Tuning a minibinder against cytochrome c oxidase assembly factor 5

Target, bovine cytochrome c oxidase assembly factor 5: MPRYYEDKPEGGACAGVKEDLGLCLLQSDCVLKEGKSPRQCLKEGNCKALKYSFFECKRSMLDARSRFRGRKGY

Starting binder: MTLLEAARMVAAIIRNAGSRAEALARIRALMRRFKRSLRRQGMSEGEVRRNVRIFVSFALFRLAPGLDEPPNEEEEQFLLADN

Predicted structure:
């Protein structure tokens, strides 16, 4: 189900980390030699340090959002 | 233009676009420039298709909100529309 009408392109606080992760994957043999997608290559264990950095960044953003008064919850 | 240079330009487009639709349109224009560049470098049509596929999958990965979201088929078709 497409969701792009409601989503902005990745340009938030974690955009820099995602940019670094994408460039790391693009330079891997998994992408360059095997021709697999960045998504697939990430599943195969490429660029794990930056994957974890992205998840840490997103977790930080969720923690900041949960502290924000006025947000209606799930 | 190399694949890495094109990828850096994708990052700049995403950073500067005011909407997802604007980003997609600019990325498609970039893809067409990249494709022409590969042909001028003497790549076979098979090599061109391979590099374009990698570029498109990279762009969709960058546009996705998470890391394991499958590519949006409409956006993929939009980027590949070179008829």
């Amino acid at each position: 189900m497409p969701r792009y009408y409601e989503d902005k392109p990745e340009g938030g606080a974690c955009a820099g980390v995602k940019e670094d992760l994408g460039l790391c994957l693009l330079q891997s043999d998994c992408v360059l030699k095997e021709g697999k997608s960045p998504r697939q290559c990430l599943k195969e264990g490429n660029c794990k340090a930056l994957k974890y950095s992205f998840f840490e960044c997103k977790r930080s953003m969720l923690d900041a959002r949960s502290r924000f008064r006025g947000r209606k919850g799930y | 233009m190399t694949l890495l240079e094109a990828a850096r330009m994708v990052a700049a487009i995403i950073r500067n676009a005011g909407s997802r639709a604007e980003a997609l349109a600019r990325i498609r224009a970039l893809m067409r420039r990249f494709k022409r560049s590969l042909r001028r470098q003497g790549m076979s049509e098979g090599e061109v298709r391979r590099n374009v596929r990698i570029f498109v999958s990279f762009a969709l990965f960058r546009l996705a909100p998470g890391l394991d979201e499958p590519p949006n088929e409409e956006e993929e078709q939009f980027l590949l529309a070179d008829n």

All structures and binding outcomes here are a model's predictions, not measurements.

1. The first round combines R8K, F58K and F61E. Binder Arg8 grazes target Leu23, while in binder helix 3, Phe58 rests on target Gly22, Leu26 and Pro38, and Phe61 nestles among target Lys18, Leu21, Leu25, Pro38, Arg39 and Leu42. In predicted binding, this set falls far below the starting design, which remains the current lead. The model cannot place the variant with confidence. Putting two charges on a largely nonpolar surface is a plausible cause, though no single substitution can be blamed.

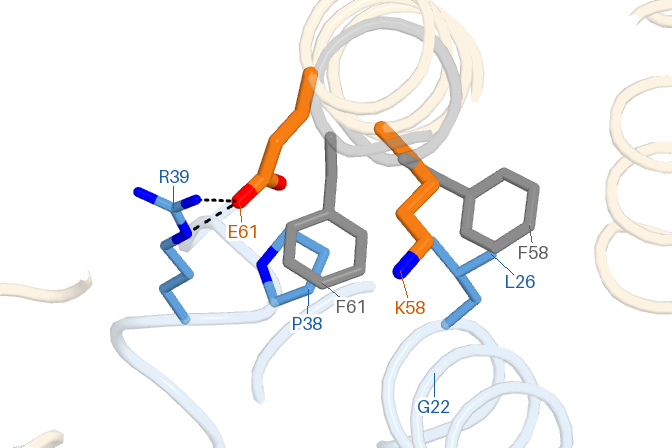
F61E and F58K near target Gly22, Leu26, Pro38 and Arg39, with the old binder overlaid on the new pose, old side chains gray, new ones orange and target residues blue. Dashes in these pictures mark polar contacts in a single prediction; only those that persist from model to model count as bonds in the text.

2. Next come R15V, A64N and E69W. Binder Arg15 forms a salt bridge with target Glu19, Ala64 has a backbone hydrogen bond to target Lys18, and Glu69 brushes target Arg39. The model suggests that the trio lowers affinity, so it is dropped. The binder shifts, with Val15 against target Glu6, Asn64 keeping the backbone bond, and Trp69 on target Leu25, Pro38, Arg39 and Leu42. The new packing may not repay the loss of the salt bridge and other contacts.

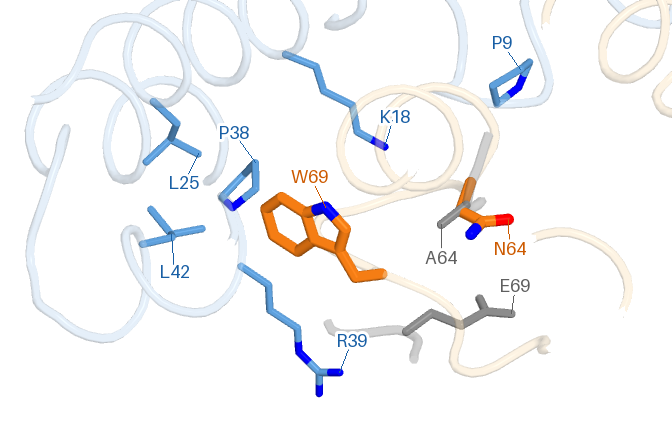
E69W and A64N near target Pro9, Lys18, Leu25, Pro38, Arg39 and Leu42, with the old binder overlaid on the new pose.

3. L3I alters a binder helix 1 residue that leans on target Leu26. Swapped into the current lead, it makes little difference to predicted binding and is not kept. Ile3 meets the same leucine, suggesting that either aliphatic shape serves.

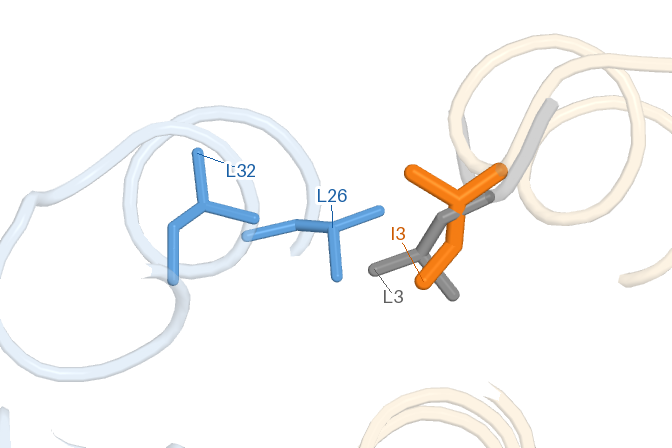
L3I beside target Leu26 and Leu32.

4. R62Q replaces a binder helix 3 arginine lying against target Lys18 and Glu19. The variant is predicted to bind tighter and becomes the current lead. Gln62 still contacts target Lys18 and now hydrogen-bonds to its backbone, while binder Phe58 also reaches target Leu23. A neutral amide probably suits this spot because it supplies a hydrogen bond without setting a positive charge beside the lysine.

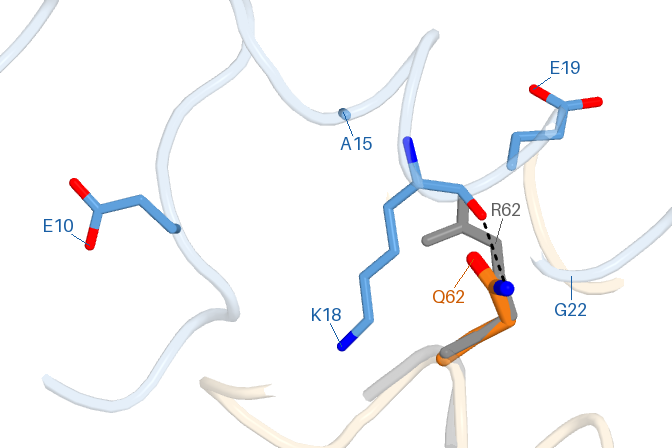
R62Q with target Glu10, Ala15, Lys18, Glu19 and Gly22.

5. S19Y enlarges a binder loop residue that only skims target Tyr5. Modelled binding is essentially unchanged, and serine stays. Tyr19 makes glancing contact with target Asp7, Lys8 and Pro9, perhaps burying too little of its ring to matter.

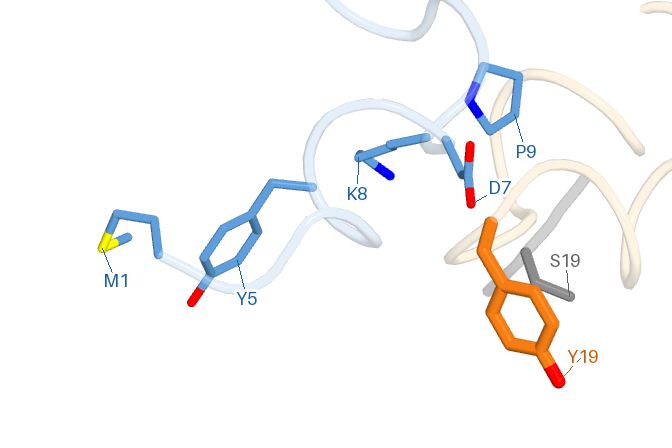
S19Y with target Met1, Tyr5, Asp7, Lys8 and Pro9.

6. A11L lengthens a binder helix 1 side chain that sits against target Glu19. It slightly outperforms the current lead in predicted binding and is carried forward. Leu11 keeps that contact and extends to target Leu23, which binder Arg8 relinquishes. Covering one leucine with another likely explains the small gain.

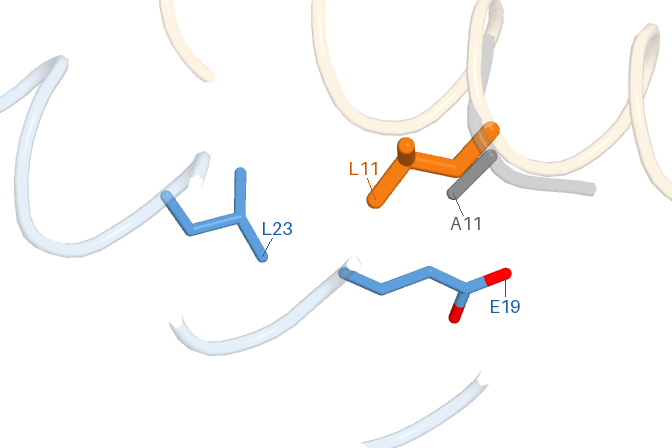
A11L beside target Glu19 and Leu23.

7. S19I returns to the binder serine that lightly touches target Tyr5. The model puts affinity lower than before, so the substitution is discarded. Ile19 settles against target Tyr4 and Tyr5, but binder Leu3 loses target Leu26 and binder Phe58 loses target Leu23. Engaging the target's N-terminal loop may come at the expense of packing on its helix.

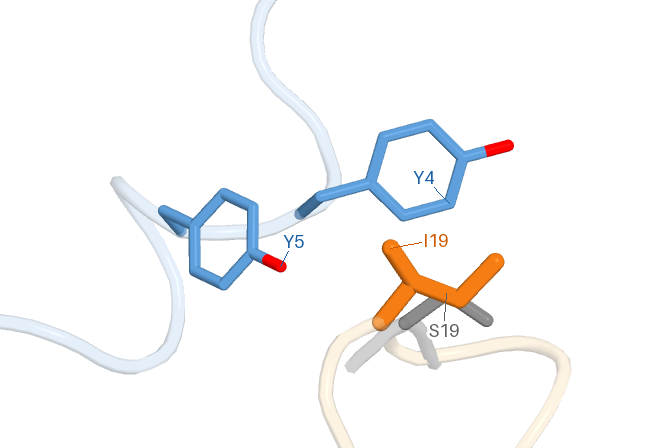
S19I beside target Tyr4 and Tyr5.

8. F61Y adds a hydroxyl to the binder ring surrounded by target Leu21, Gly22, Leu25, Pro38, Arg39 and Leu42. Placed in the current lead, it leaves computed binding about level and is not adopted. Tyr61 retains a backbone hydrogen bond to target Lys18 and much of the packing, though not with target Leu21 or Leu42. The site appears to accept the hydroxyl without rewarding it.

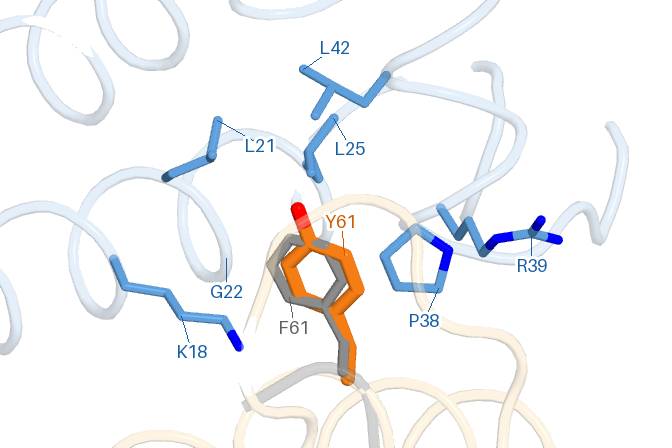
F61Y among target Lys18, Leu21, Gly22, Leu25, Pro38, Arg39 and Leu42.

9. L67F changes a binder loop leucine tucked against target Lys18, Leu21, Leu42, Phe54 and Phe55. Compared with the current lead, the variant is expected to bind more weakly and is set aside. Phe67 touches target Leu42, Lys51 and Phe54 but misses Lys18, Leu21 and Phe55. The flat ring probably fits this hydrophobic patch less closely than a compact, branched chain.

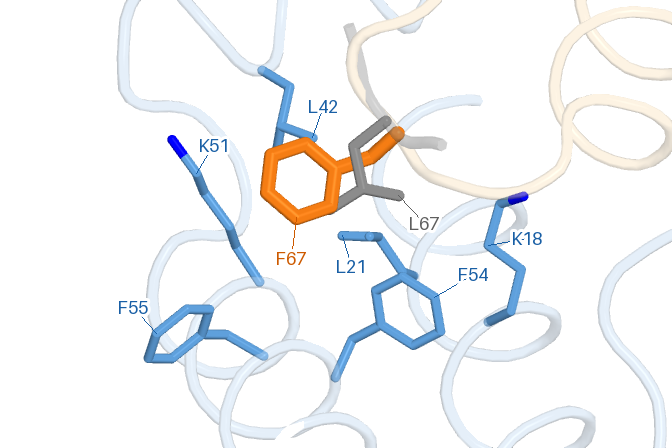
L67F among target Lys18, Leu21, Leu42, Lys51, Phe54 and Phe55.

10. L67Y replaces the same binder leucine, on the same patch, with tyrosine. Predicted binding is impaired, and leucine stays. Like phenylalanine, Tyr67 reaches only target Leu42, Lys51 and Phe54. The shared pattern points to ring size and shape, more than the hydroxyl, as the likely problem.

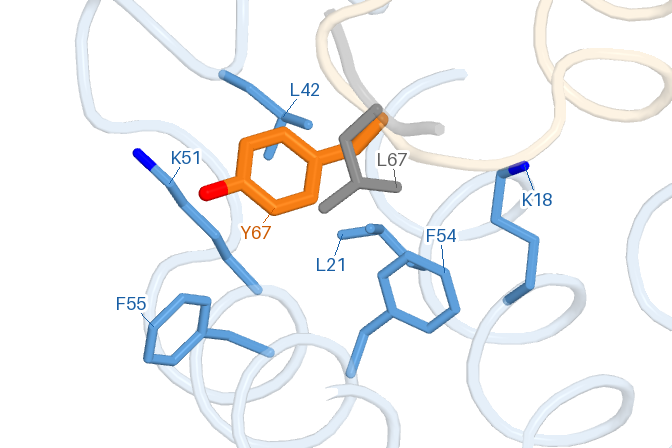
L67Y among target Lys18, Leu21, Leu42, Lys51, Phe54 and Phe55.

11. F61Q puts a polar amide in place of the binder ring that contacts target Leu21, Gly22, Leu25, Pro38, Arg39 and Leu42. It roughly matches the current lead in predicted binding and is not retained. Gln61 keeps the backbone hydrogen bond to target Lys18 but none of the packing. New contacts from binder Ile14 to target Tyr5 and Glu6 might compensate, but the contacts do not clearly explain this tolerance.

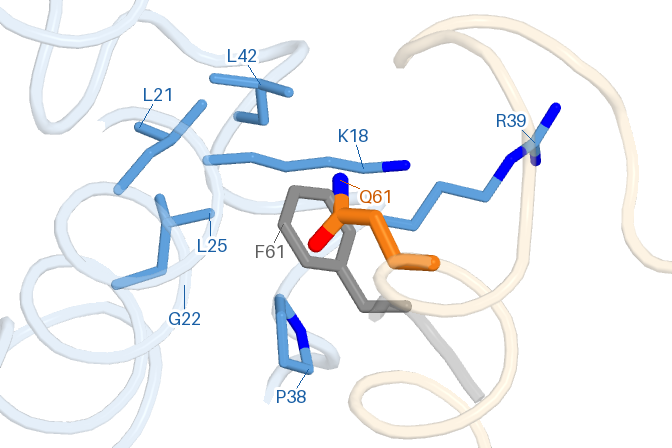
F61Q among target Lys18, Leu21, Gly22, Leu25, Pro38, Arg39 and Leu42.

12. This round joins N16Q, R50F and E73P. Binder Asn16 grazes target Arg3, Arg50 in helix 3 hydrogen-bonds to the backbone of target Leu32 and Lys33, and Glu73 in helix 4 has no lasting target contact. The model suggests slightly higher affinity, and all three enter the current lead. Phe50 lies on target Leu32 and Gly35, while neither Gln16 nor Pro73 engages the target consistently. The new nonpolar contact may help, but its effect is not separated from the other two substitutions.

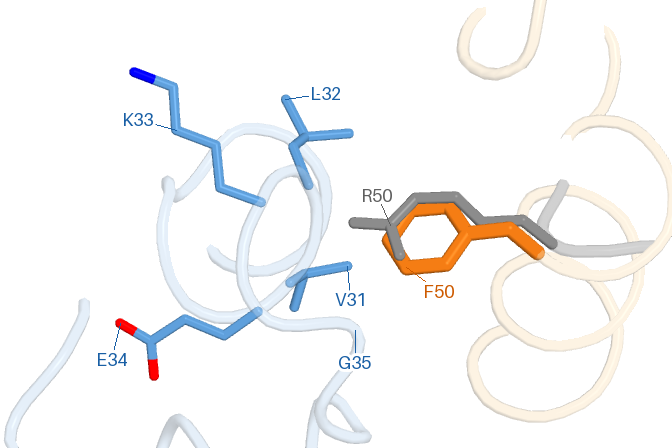
R50F with target Val31, Leu32, Lys33, Glu34 and Gly35.

13. F61I, A64F and P70D arrive together. Binder Phe61 occupies its site around target Leu21, Leu25 and Leu42, Ala64 has its backbone bond to target Lys18, and Pro70 rests on target Arg39. Introduced into the current lead, they sharply impair predicted binding and are rejected. The binder repositions, and Ile61 packs against only target Pro38 and Arg39. Phe64 keeps the backbone bond and Asp70 forms a salt bridge with target Arg39, but binder Leu3, Phe50 and Ile54 lose target Leu26, Leu32 and Val31, respectively. That wider disruption is a plausible cause, since losing the Phe61 packing is tolerated in round 11.

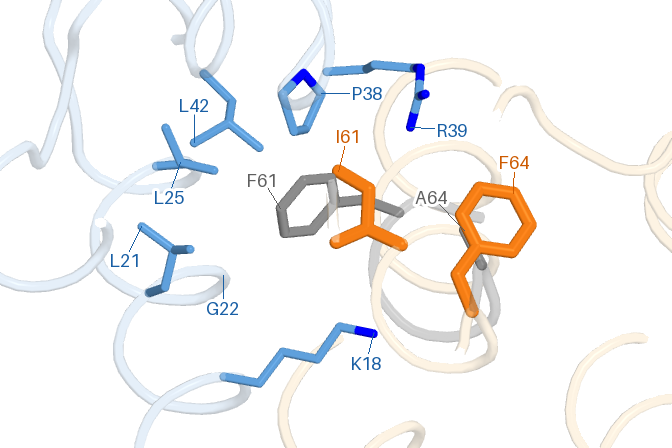
F61I and A64F near target Lys18, Leu21, Gly22, Leu25, Pro38, Arg39 and Leu42, with the old binder overlaid on the new pose.

14. A23M extends a binder helix 2 residue that just reaches target Tyr5. The variant and the current lead are predicted to bind about equally, so alanine remains. Met23 finds no stable partner on the target, which probably leaves its extra length unused.

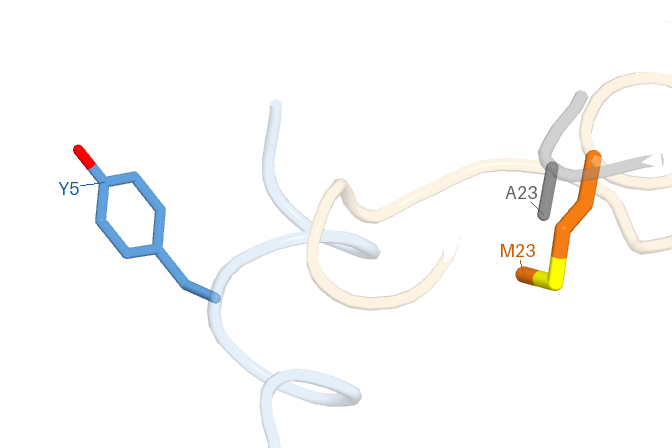
A23M with target Tyr5.

15. R20K changes a binder helix 2 arginine that lies against target Asp7 and hydrogen-bonds to its backbone. Computed binding is about the same, and arginine is kept. Lys20 instead contacts target Tyr4 and makes a backbone hydrogen bond to target Tyr5, apparently exchanging one hold on the loop for a comparable one.

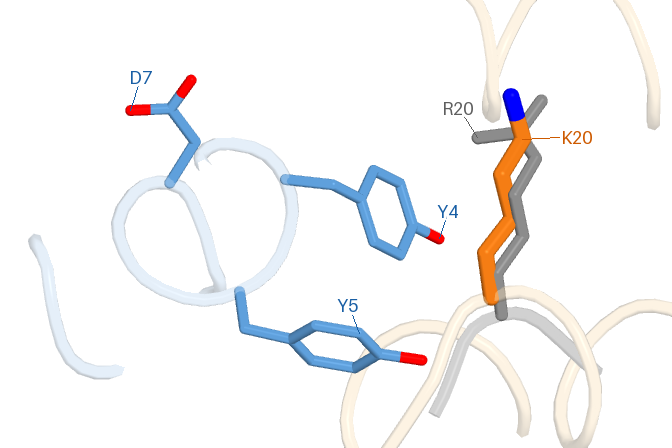
R20K with target Tyr4, Tyr5 and Asp7.

16. Q16N, E47A and G66D are combined. Binder Gln16 and Glu47 have no persistent target contacts, while Gly66 makes a backbone hydrogen bond to target Lys18. The set roughly ties the current lead in predicted binding and is not taken up. Asn16 skims target Arg3, Ala47 and Asp66 hold nothing steadily on the target, and binder Asp68 loses its salt bridges to target Arg39 and Lys43. Gains elsewhere, including binder Arg15 packing against target Glu19, may offset these losses.

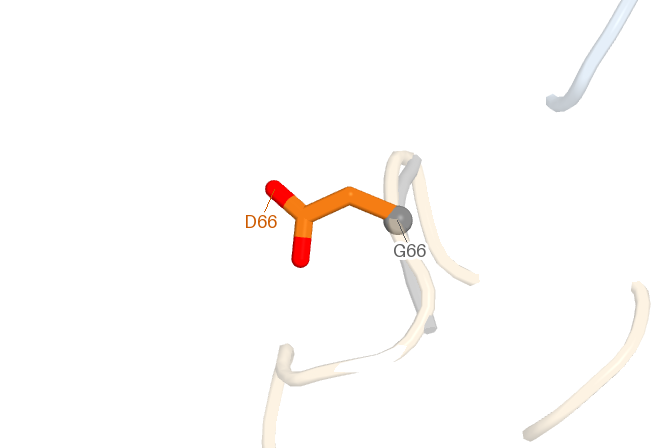
G66D, with no target residue near enough to be drawn.

The best design is the lead from round 12. It carries A11L, N16Q, R50F, R62Q and E73P, has a confidently modelled interface, and is predicted to bind far better than the start.

Final binder: MTLLEAARMVLAIIRQAGSRAEALARIRALMRRFKRSLRRQGMSEGEVRFNVRIFVSFALFQLAPGLDEPPNPEEEQFLLADN

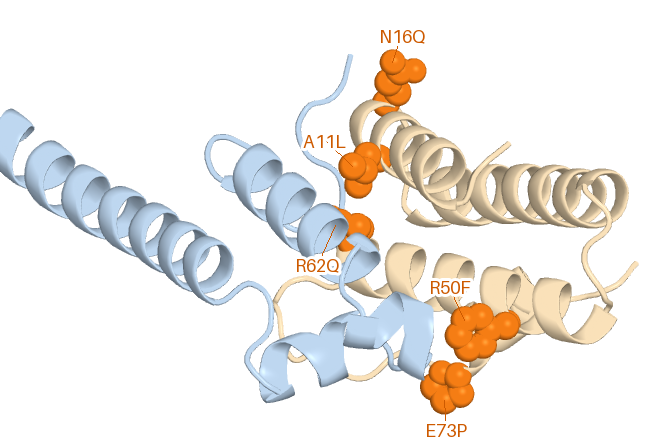
The final complex, with the target pale blue, the binder pale orange and side chains that differ from the start as orange spheres.

The predictions favor a binder that covers the nonpolar faces of the target's helices. That means leucine or isoleucine at binder position 3 against target Leu26, leucine at 11 reaching target Leu23, phenylalanine at 58 over target Gly22, Leu23 and Leu26, and leucine at 67 against target Leu21, Leu42, Phe54 and Phe55. Binder Phe50 and Ile54 extend this cover to target Leu32 and Val31, although positions 50, 54 and 58 are never tested alone. Binder Phe61 packs broadly, yet tyrosine and glutamine fare about as well.

Among polar contacts, the predictions favor neutral glutamine over arginine at binder position 62, beside target Lys18, which also takes backbone hydrogen bonds from binder residues 61, 64 and 66. The best design pairs binder Arg15 with target Glu19 and binder Asp68 with target Arg39 and Lys43, though some variants lose these salt bridges at no clear cost. Extra contacts with the target's N-terminal loop bring no evident gain. The predictions argue against aromatic rings at binder position 67, isoleucine at 19, and combinations that put charges at both 58 and 61 or shift the binder from its pose.